A nanobody against a LysM domain-containing protein

The surface covered by this nanobody, on a LysM domain-containing protein from Micrococcales, is part helix and part loop. The helices present tryptophan and tyrosine rings among smaller residues, while an adjoining loop offers an arginine, prolines and aspartates.

Target sequence: MHPPAPVARLVTGPSAPASTEVVVHRGDSLWTIARRDLGPGATDTEVAAAWPHWYAANRDVIGPDPDLLRPGQRLRAPVGAHP

Starting nanobody: QVQLVESGGGSVQAGGSLRLSCVASGDTDRIDVVGWFRQAPGKEREGVAALIIVVGETYYADSVKGRFTVSLDNAKNTVYLQMNSLKPEDTALYYCAAWVFEPGRPTPSAGKRYWGQGTQVTVSA

Folding the sequences together gives this model.
């Protein structure tokens, strides 16, 4: 009689790698994208610290105005966006 | 609150150089991004350059890459735009803008944006 092997803990969380892509939807801003990535418990201070890193990682796609996102743009999550 | 004051504009012949300054005052510790914009007569305002302060990275529009440089002097709360090899197409009113975190205020954009009054750059052929 042999006990079943223990199930390895599934790592199912969104520990997103630096290469994870997010598609911009109508009404999105870097603020809303950063908040969504951080999760529902994120404070405004945490979001404020995060959105400039989203801009930096995607500056070539977004351009010189961080407020001008277009639906359909593909943005990459910044390195370290998930602490 | 943040106030921005541009200076350093003027007239110069093509091929010349100018350095613009954007002096920030008020709650300057909360500035996340500073951008330079320009508006020529009869055209829409366009972004020229940006400085992302938290990471020290910059962005330039293709039309100015290699000719314009943004830099920061933290001690003076001043962002500079060095403009070299100027062309008549660079003639415009130049503005700086700052994106500032204001606690307790959710925003649908990248924070509250403040504008300076602008400084005129005129490049003659």

All structures and binding outcomes here come from a structure prediction model, and none has been measured in the laboratory. Residues are numbered sequentially along each chain, not by an antibody scheme. The nanobody meets the target with its three binding loops, CDR1, CDR2 and CDR3, and each variant is made from the best design so far and compared with it.

The first variant changes T to N at position 58, in CDR2, and T to I at position 107, in CDR3. The binder's T58 makes a backbone hydrogen bond to target R59, and its T107 rests on target W31. Computed binding is essentially unchanged, and the starting design stays. The new residues keep the same contacts, probably because a backbone bond can survive a change of side chain and isoleucine can lie against a ring much as threonine does.

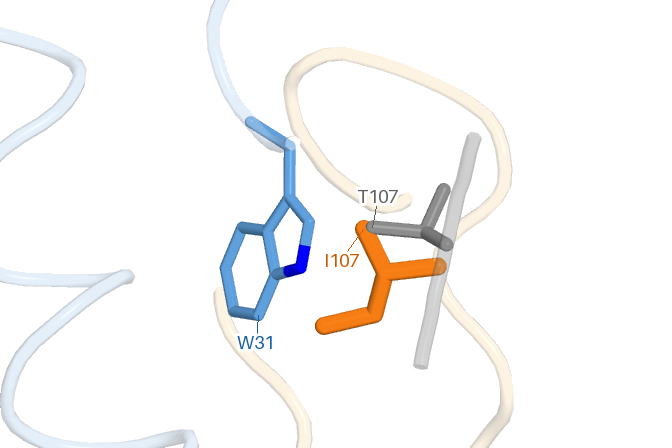
T to I at position 107 beside target W31, with the old side chain gray, the new one orange and the target blue. The close-ups each come from a single predicted structure, whose polar contacts are dashed; the text follows the consensus of the predictions, so the two can differ.

The next variant has I to D at position 52 and Y to D at position 59, both in CDR2. The isoleucine lies against target P52, Y55 and A56, and the tyrosine against target R59, G63 and P64. Computed binding goes down. The aspartates no longer reach A56 and P64, although binder V55 picks up A56. Placing short, charged groups on partly nonpolar surface is a likely cost.

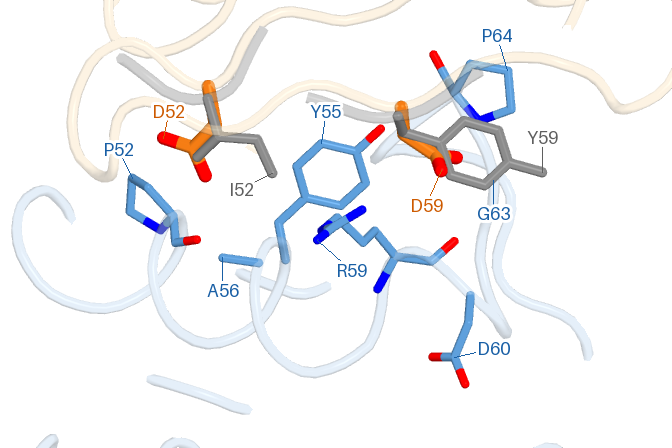
Y to D at position 59 and I to D at position 52, with target P52, Y55, A56, R59 and P64.

V to T at position 54 is paired with W to V at position 99. The original valine touches target P52 and H53, while the CDR3 tryptophan sits against target W51, P66 and D67 and hydrogen bonds to D67. The pair is computed to be very unfavorable, and the nanobody can no longer be placed reliably. Loss of the broad indole ring is the likelier cause, though the mutations are not tested apart.

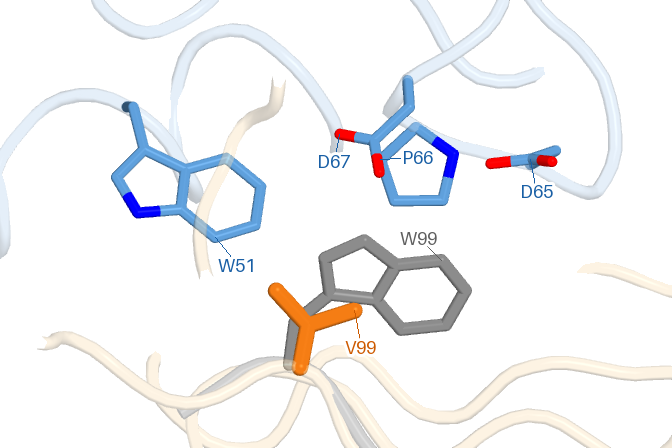
W to V at position 99, with target W51, D65, P66 and D67.

Another variant combines A to Y at position 50 with Y to R at position 59. The alanine is tucked against target Y55 and P64, and the tyrosine covers target R59, G63 and P64. Computed binding falls steeply, leaving no dependable bound structure. A tyrosine may not fit where a methyl group sat, and the new arginine may be repelled by the target's R59.

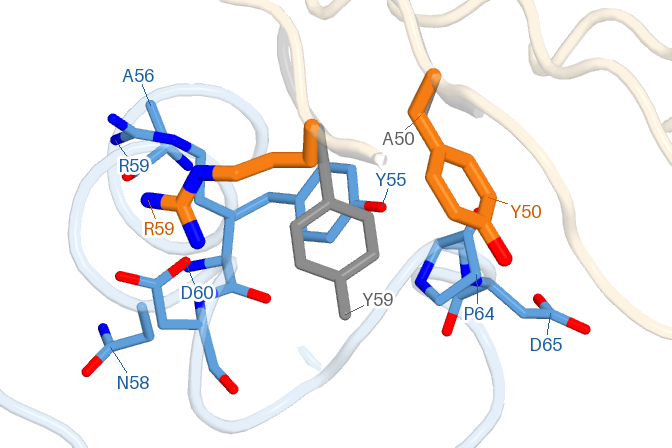
Y to R at position 59 and A to Y at position 50, laid onto the earlier design's pose near target Y55, R59 and P64.

In CDR1, D to L at position 32 replaces an aspartate that lies against target W51 and P52. Computed binding goes up, and this becomes the best design so far. The leucine touches the same residues, while binder T107 slips back from target W31. Tryptophan and proline rings offer little to compensate a carboxylate for the water it sheds, so a hydrocarbon side chain probably suits the spot better.

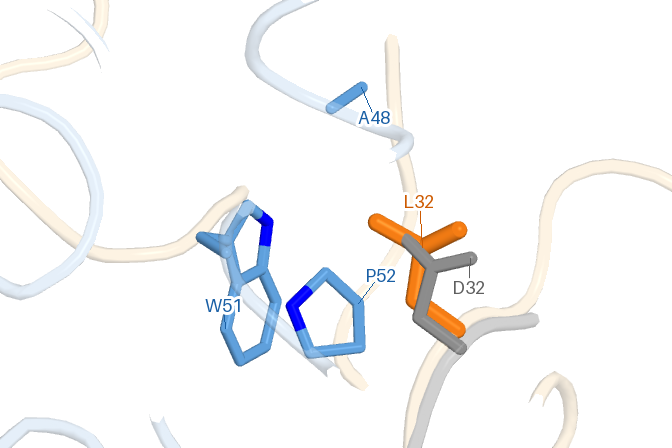
D to L at position 32, with target A48, W51 and P52.

With L32 carried forward, the binder receives I to Y at position 52 and V to N at position 55. The isoleucine contacts target P52, Y55 and A56, and the valine contacts target H53. The result is computed to be strongly unfavorable, and the model finds no convincing way to dock the variant. The tyrosine may be too bulky against the helix, or the asparagine too polar.

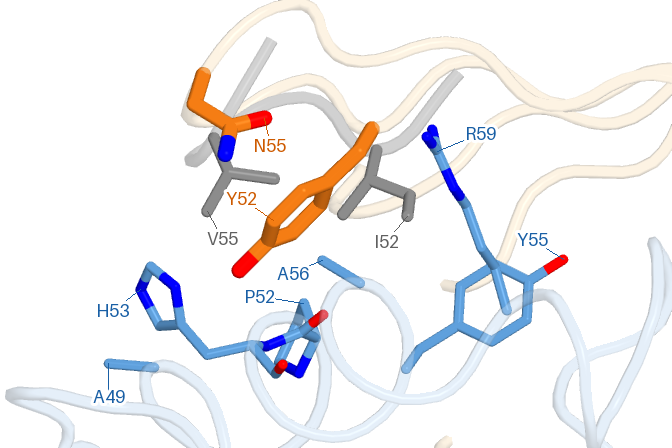
I to Y at position 52 and V to N at position 55, with target P52, H53, Y55 and A56.

Within CDR3, G to V at position 104 accompanies T to I at position 107. The glycine only grazes target D44, as the threonine does target W31. Computed binding drops. Neither new residue holds a lasting contact, but such light touches explain little. Since I107 was tolerated in an earlier variant, one possibility is that valine restricts a loop shape that glycine allows.

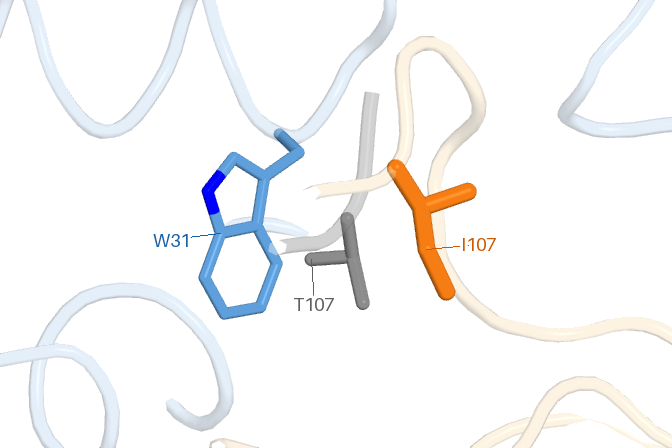
T to I at position 107, near target W31.

The following variant has T to V at position 58 and F to I at position 101. The threonine makes its backbone bond to target R59, and the CDR3 phenylalanine spans target W31, D44, T45 and A48. Computed binding goes down sharply. Binder V58 merely brushes target R59, and I101 retains only target A48. Either loss could matter, and the branched isoleucine seems unable to cover the area of a flat ring.

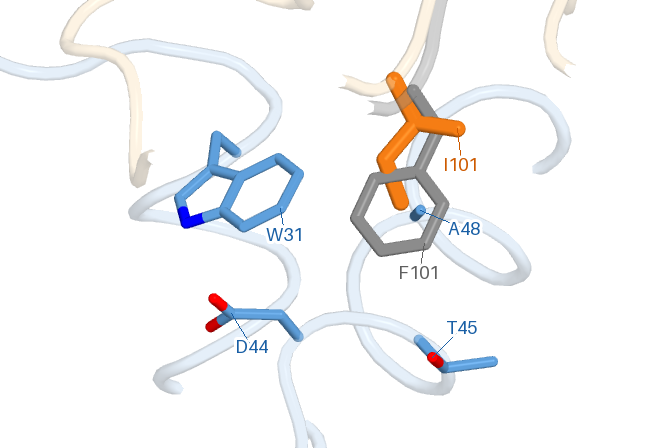
F to I at position 101, with target W31, D44, T45 and A48.

Y to H at position 59 comes with G to S at position 104. The tyrosine lies over target R59, G63 and P64, and the glycine is at the fringe of target D44. This combination is computed to be favorable and becomes the best design so far. The histidine nestles against target Y55, R59 and G63, hydrogen bonding to Y55 and to the backbone of G63. Binder A50 gains contact with target Y55 and P64, while binder V54, V55 and F101 give up some packing. S104 has no stable partner on the target, so the smaller ring and its hydrogen bonds are the more plausible source of the gain, although an effect of serine on the loop cannot be excluded.

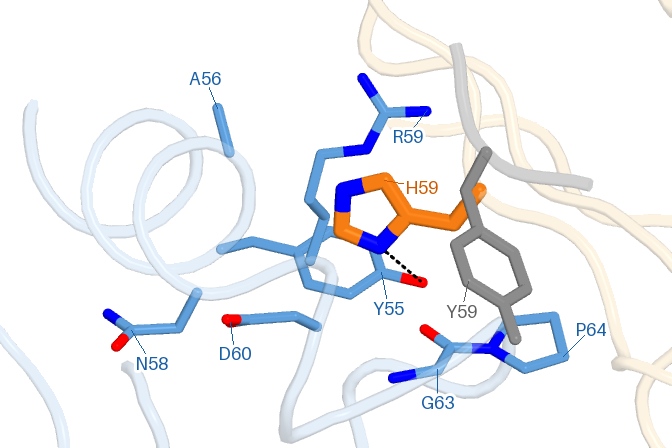
Y to H at position 59, with target Y55, R59, G63 and P64.

That design then receives S to G at position 104 and S to R at position 109. Neither serine is in regular contact with the target. Computed binding rises, and both mutations pass into the best design so far. The restored glycine stays clear of the target, and the arginine only skims target S29 and W31. Elsewhere, binder F101 regains target W31, binder E57 meets target A56, and the bond from binder H59 to target Y55 moves to that residue's backbone. Direct contacts at the mutated sites do not explain the gain, which may reflect a small resettling of the interface.

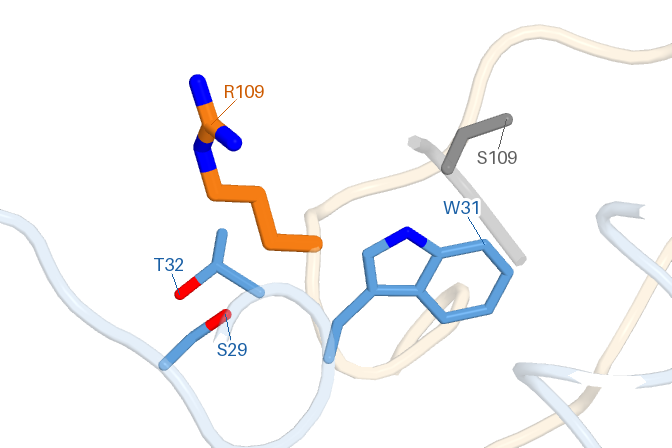
S to R at position 109, with the old binder laid onto the new pose near target S29, W31 and T32.

Back in CDR2, a variant carries I to M at position 52 and V to I at position 54. The old residues touch target P52, Y55 and A56, and target H53, respectively. There is a large fall in computed binding. The methionine loses target P52, the new isoleucine shifts to target A49 and P52, and binder H59 loses its bonds to the backbone of target Y55 and I62. Both replacements are hydrophobic, which suggests that shape matters here and that a misfit can disturb the neighboring histidine.

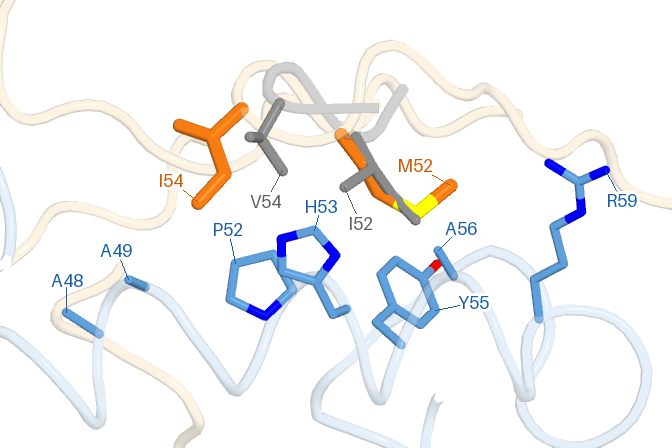
I to M at position 52 and V to I at position 54, with target A49, P52, H53, Y55 and A56.

F to L at position 101, made alone, replaces the ring that lies across target W31, D44, T45 and A48. It is computed to be highly unfavorable. Leucine reaches only A48, and in CDR2 the binder's E57 and H59 lose their contacts with target A56 and I62. This isolates position 101 and implies that hydrophobicity is not enough there.

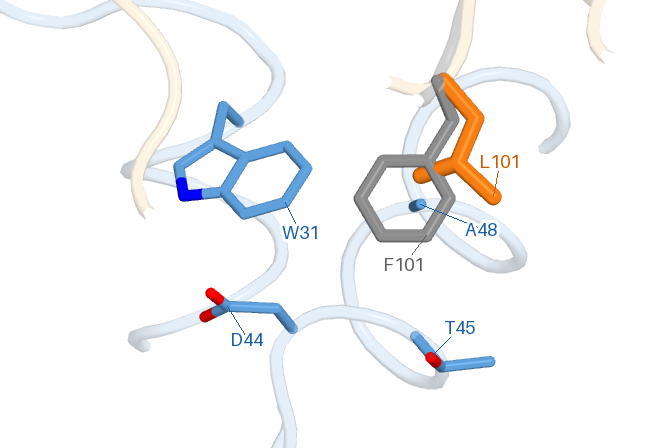
F to L at position 101, with target W31, D44, T45 and A48.

A to L at position 110 enlarges a CDR3 residue that sits against target W51. Computed binding holds about level, and the alanine is retained. The leucine touches target L30, W31, W51, P66 and D67 and makes a backbone hydrogen bond to W51, but binder F101 loses target W31. The added packing may simply be offset by what it displaces.

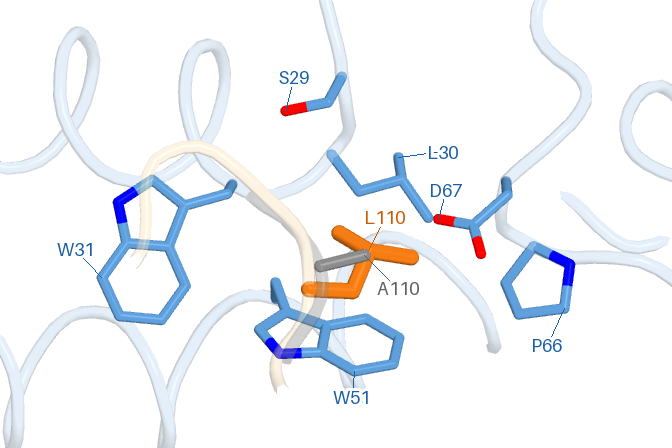
A to L at position 110, with target L30, W31, W51, P66 and D67.

F to V at position 101 is another lone mutation of the residue spanning target W31, D44, T45 and A48. Computed binding goes far down. Valine keeps only A48, and binder H59 slides from target Y55 toward G63 and P64. Isoleucine, leucine and valine all leave the same patch uncovered, which points to a need for the ring's reach and flat face.

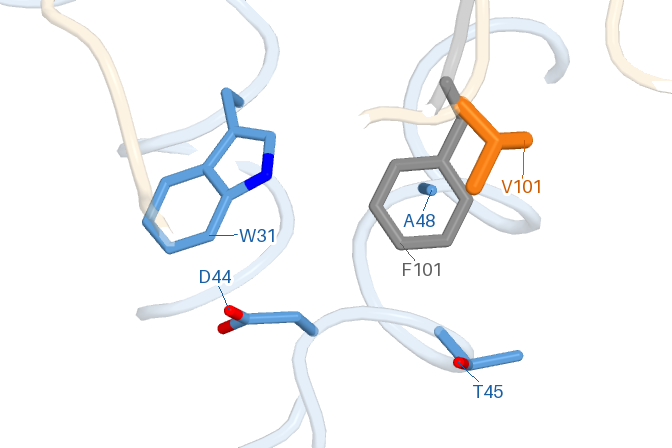
F to V at position 101, with target W31, D44, T45 and A48.

H to Y at position 59 is joined by P to D at position 106. The histidine hydrogen bonds to the backbone of target Y55, I62 and G63 and leans on Y55 and R59, whereas the proline has no settled contact. Together the mutations are computed to be very unfavorable. Tyrosine returns to target R59, G63 and P64 without those bonds, binder A50 parts from target Y55 and P64, and the aspartate scarcely reaches target W31. The lost bonds probably contribute, and removing proline may also loosen CDR3.

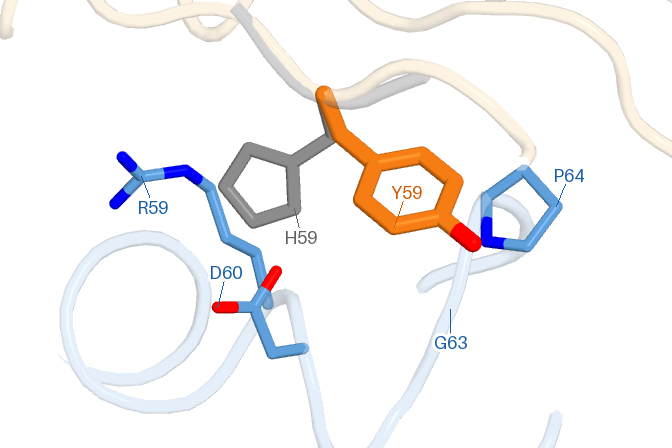
H to Y at position 59, with the old binder laid onto the new pose near target R59, G63 and P64.

H to Y at position 59 also appears with R to K at position 113. The histidine bonds to the target backbone as before, and the CDR3 arginine forms salt bridges with target D65 and D67. Computed binding drops a long way. Tyrosine again packs without the hydrogen bonds, and lysine pairs only with D67, presumably because its amino group cannot span the aspartates as arginine's forked end does. The share due to each mutation is unresolved.

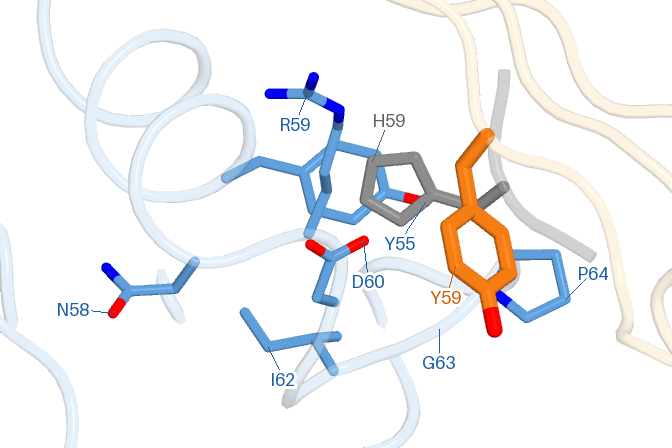
H to Y at position 59, with target Y55, R59, I62, G63 and P64.

A to P at position 50 is combined with F to R at position 101. The alanine abuts target Y55 and P64, and the phenylalanine covers target W31, D44, T45 and A48. The variant is computed to be strongly unfavorable, with no trustworthy placement on the target. Proline may distort the start of CDR2, and arginine may be a poor substitute for the ring despite the nearby target D44.

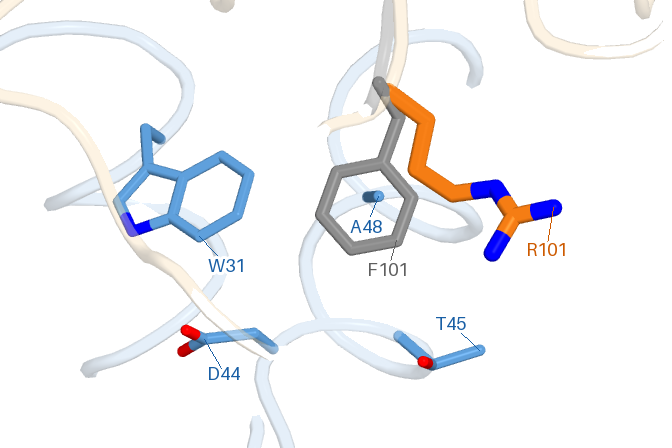
F to R at position 101, laid onto the earlier design's pose near target W31, D44, T45 and A48.

The best design overall differs from the start by D to L at position 32, Y to H at position 59 and S to R at position 109. Its computed binding is far better than the starting nanobody's, and its interface is predicted with confidence.

Final sequence: QVQLVESGGGSVQAGGSLRLSCVASGDTDRILVVGWFRQAPGKEREGVAALIIVVGETHYADSVKGRFTVSLDNAKNTVYLQMNSLKPEDTALYYCAAWVFEPGRPTPRAGKRYWGQGTQVTVSA

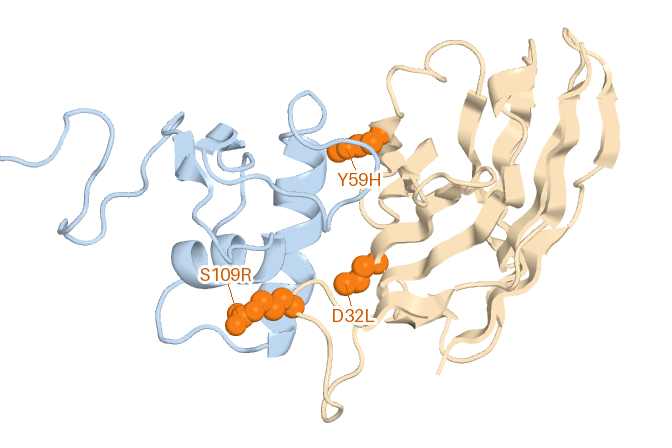
The whole final complex, with the target pale blue, the binder pale orange and the side chains that differ from the start as orange spheres.

Against this target's helices, the predictions favor closely fitted nonpolar side chains: leucine at binder position 32 on target W51 and P52, and phenylalanine at 101 across target W31, D44, T45 and A48. They also favor keeping a small alanine at 50, isoleucine at 52 and valine at 54, though that evidence comes from paired mutations. Along the target's loop, with the same caveat, they favor side chains that make specific polar bonds: histidine at binder position 59 for the target backbone, tryptophan at 99 for target D67 and the rings beside it, and arginine at 113 for target D65 and D67. Binder R109 and G104 are favored together, without a clear direct role.

The predictions argue against aliphatic replacements at binder position 101, added bulk or charge at 50 and 52, and an aspartate on the nonpolar patch facing 32. Extra contact alone, as with leucine at 110, need not raise computed binding.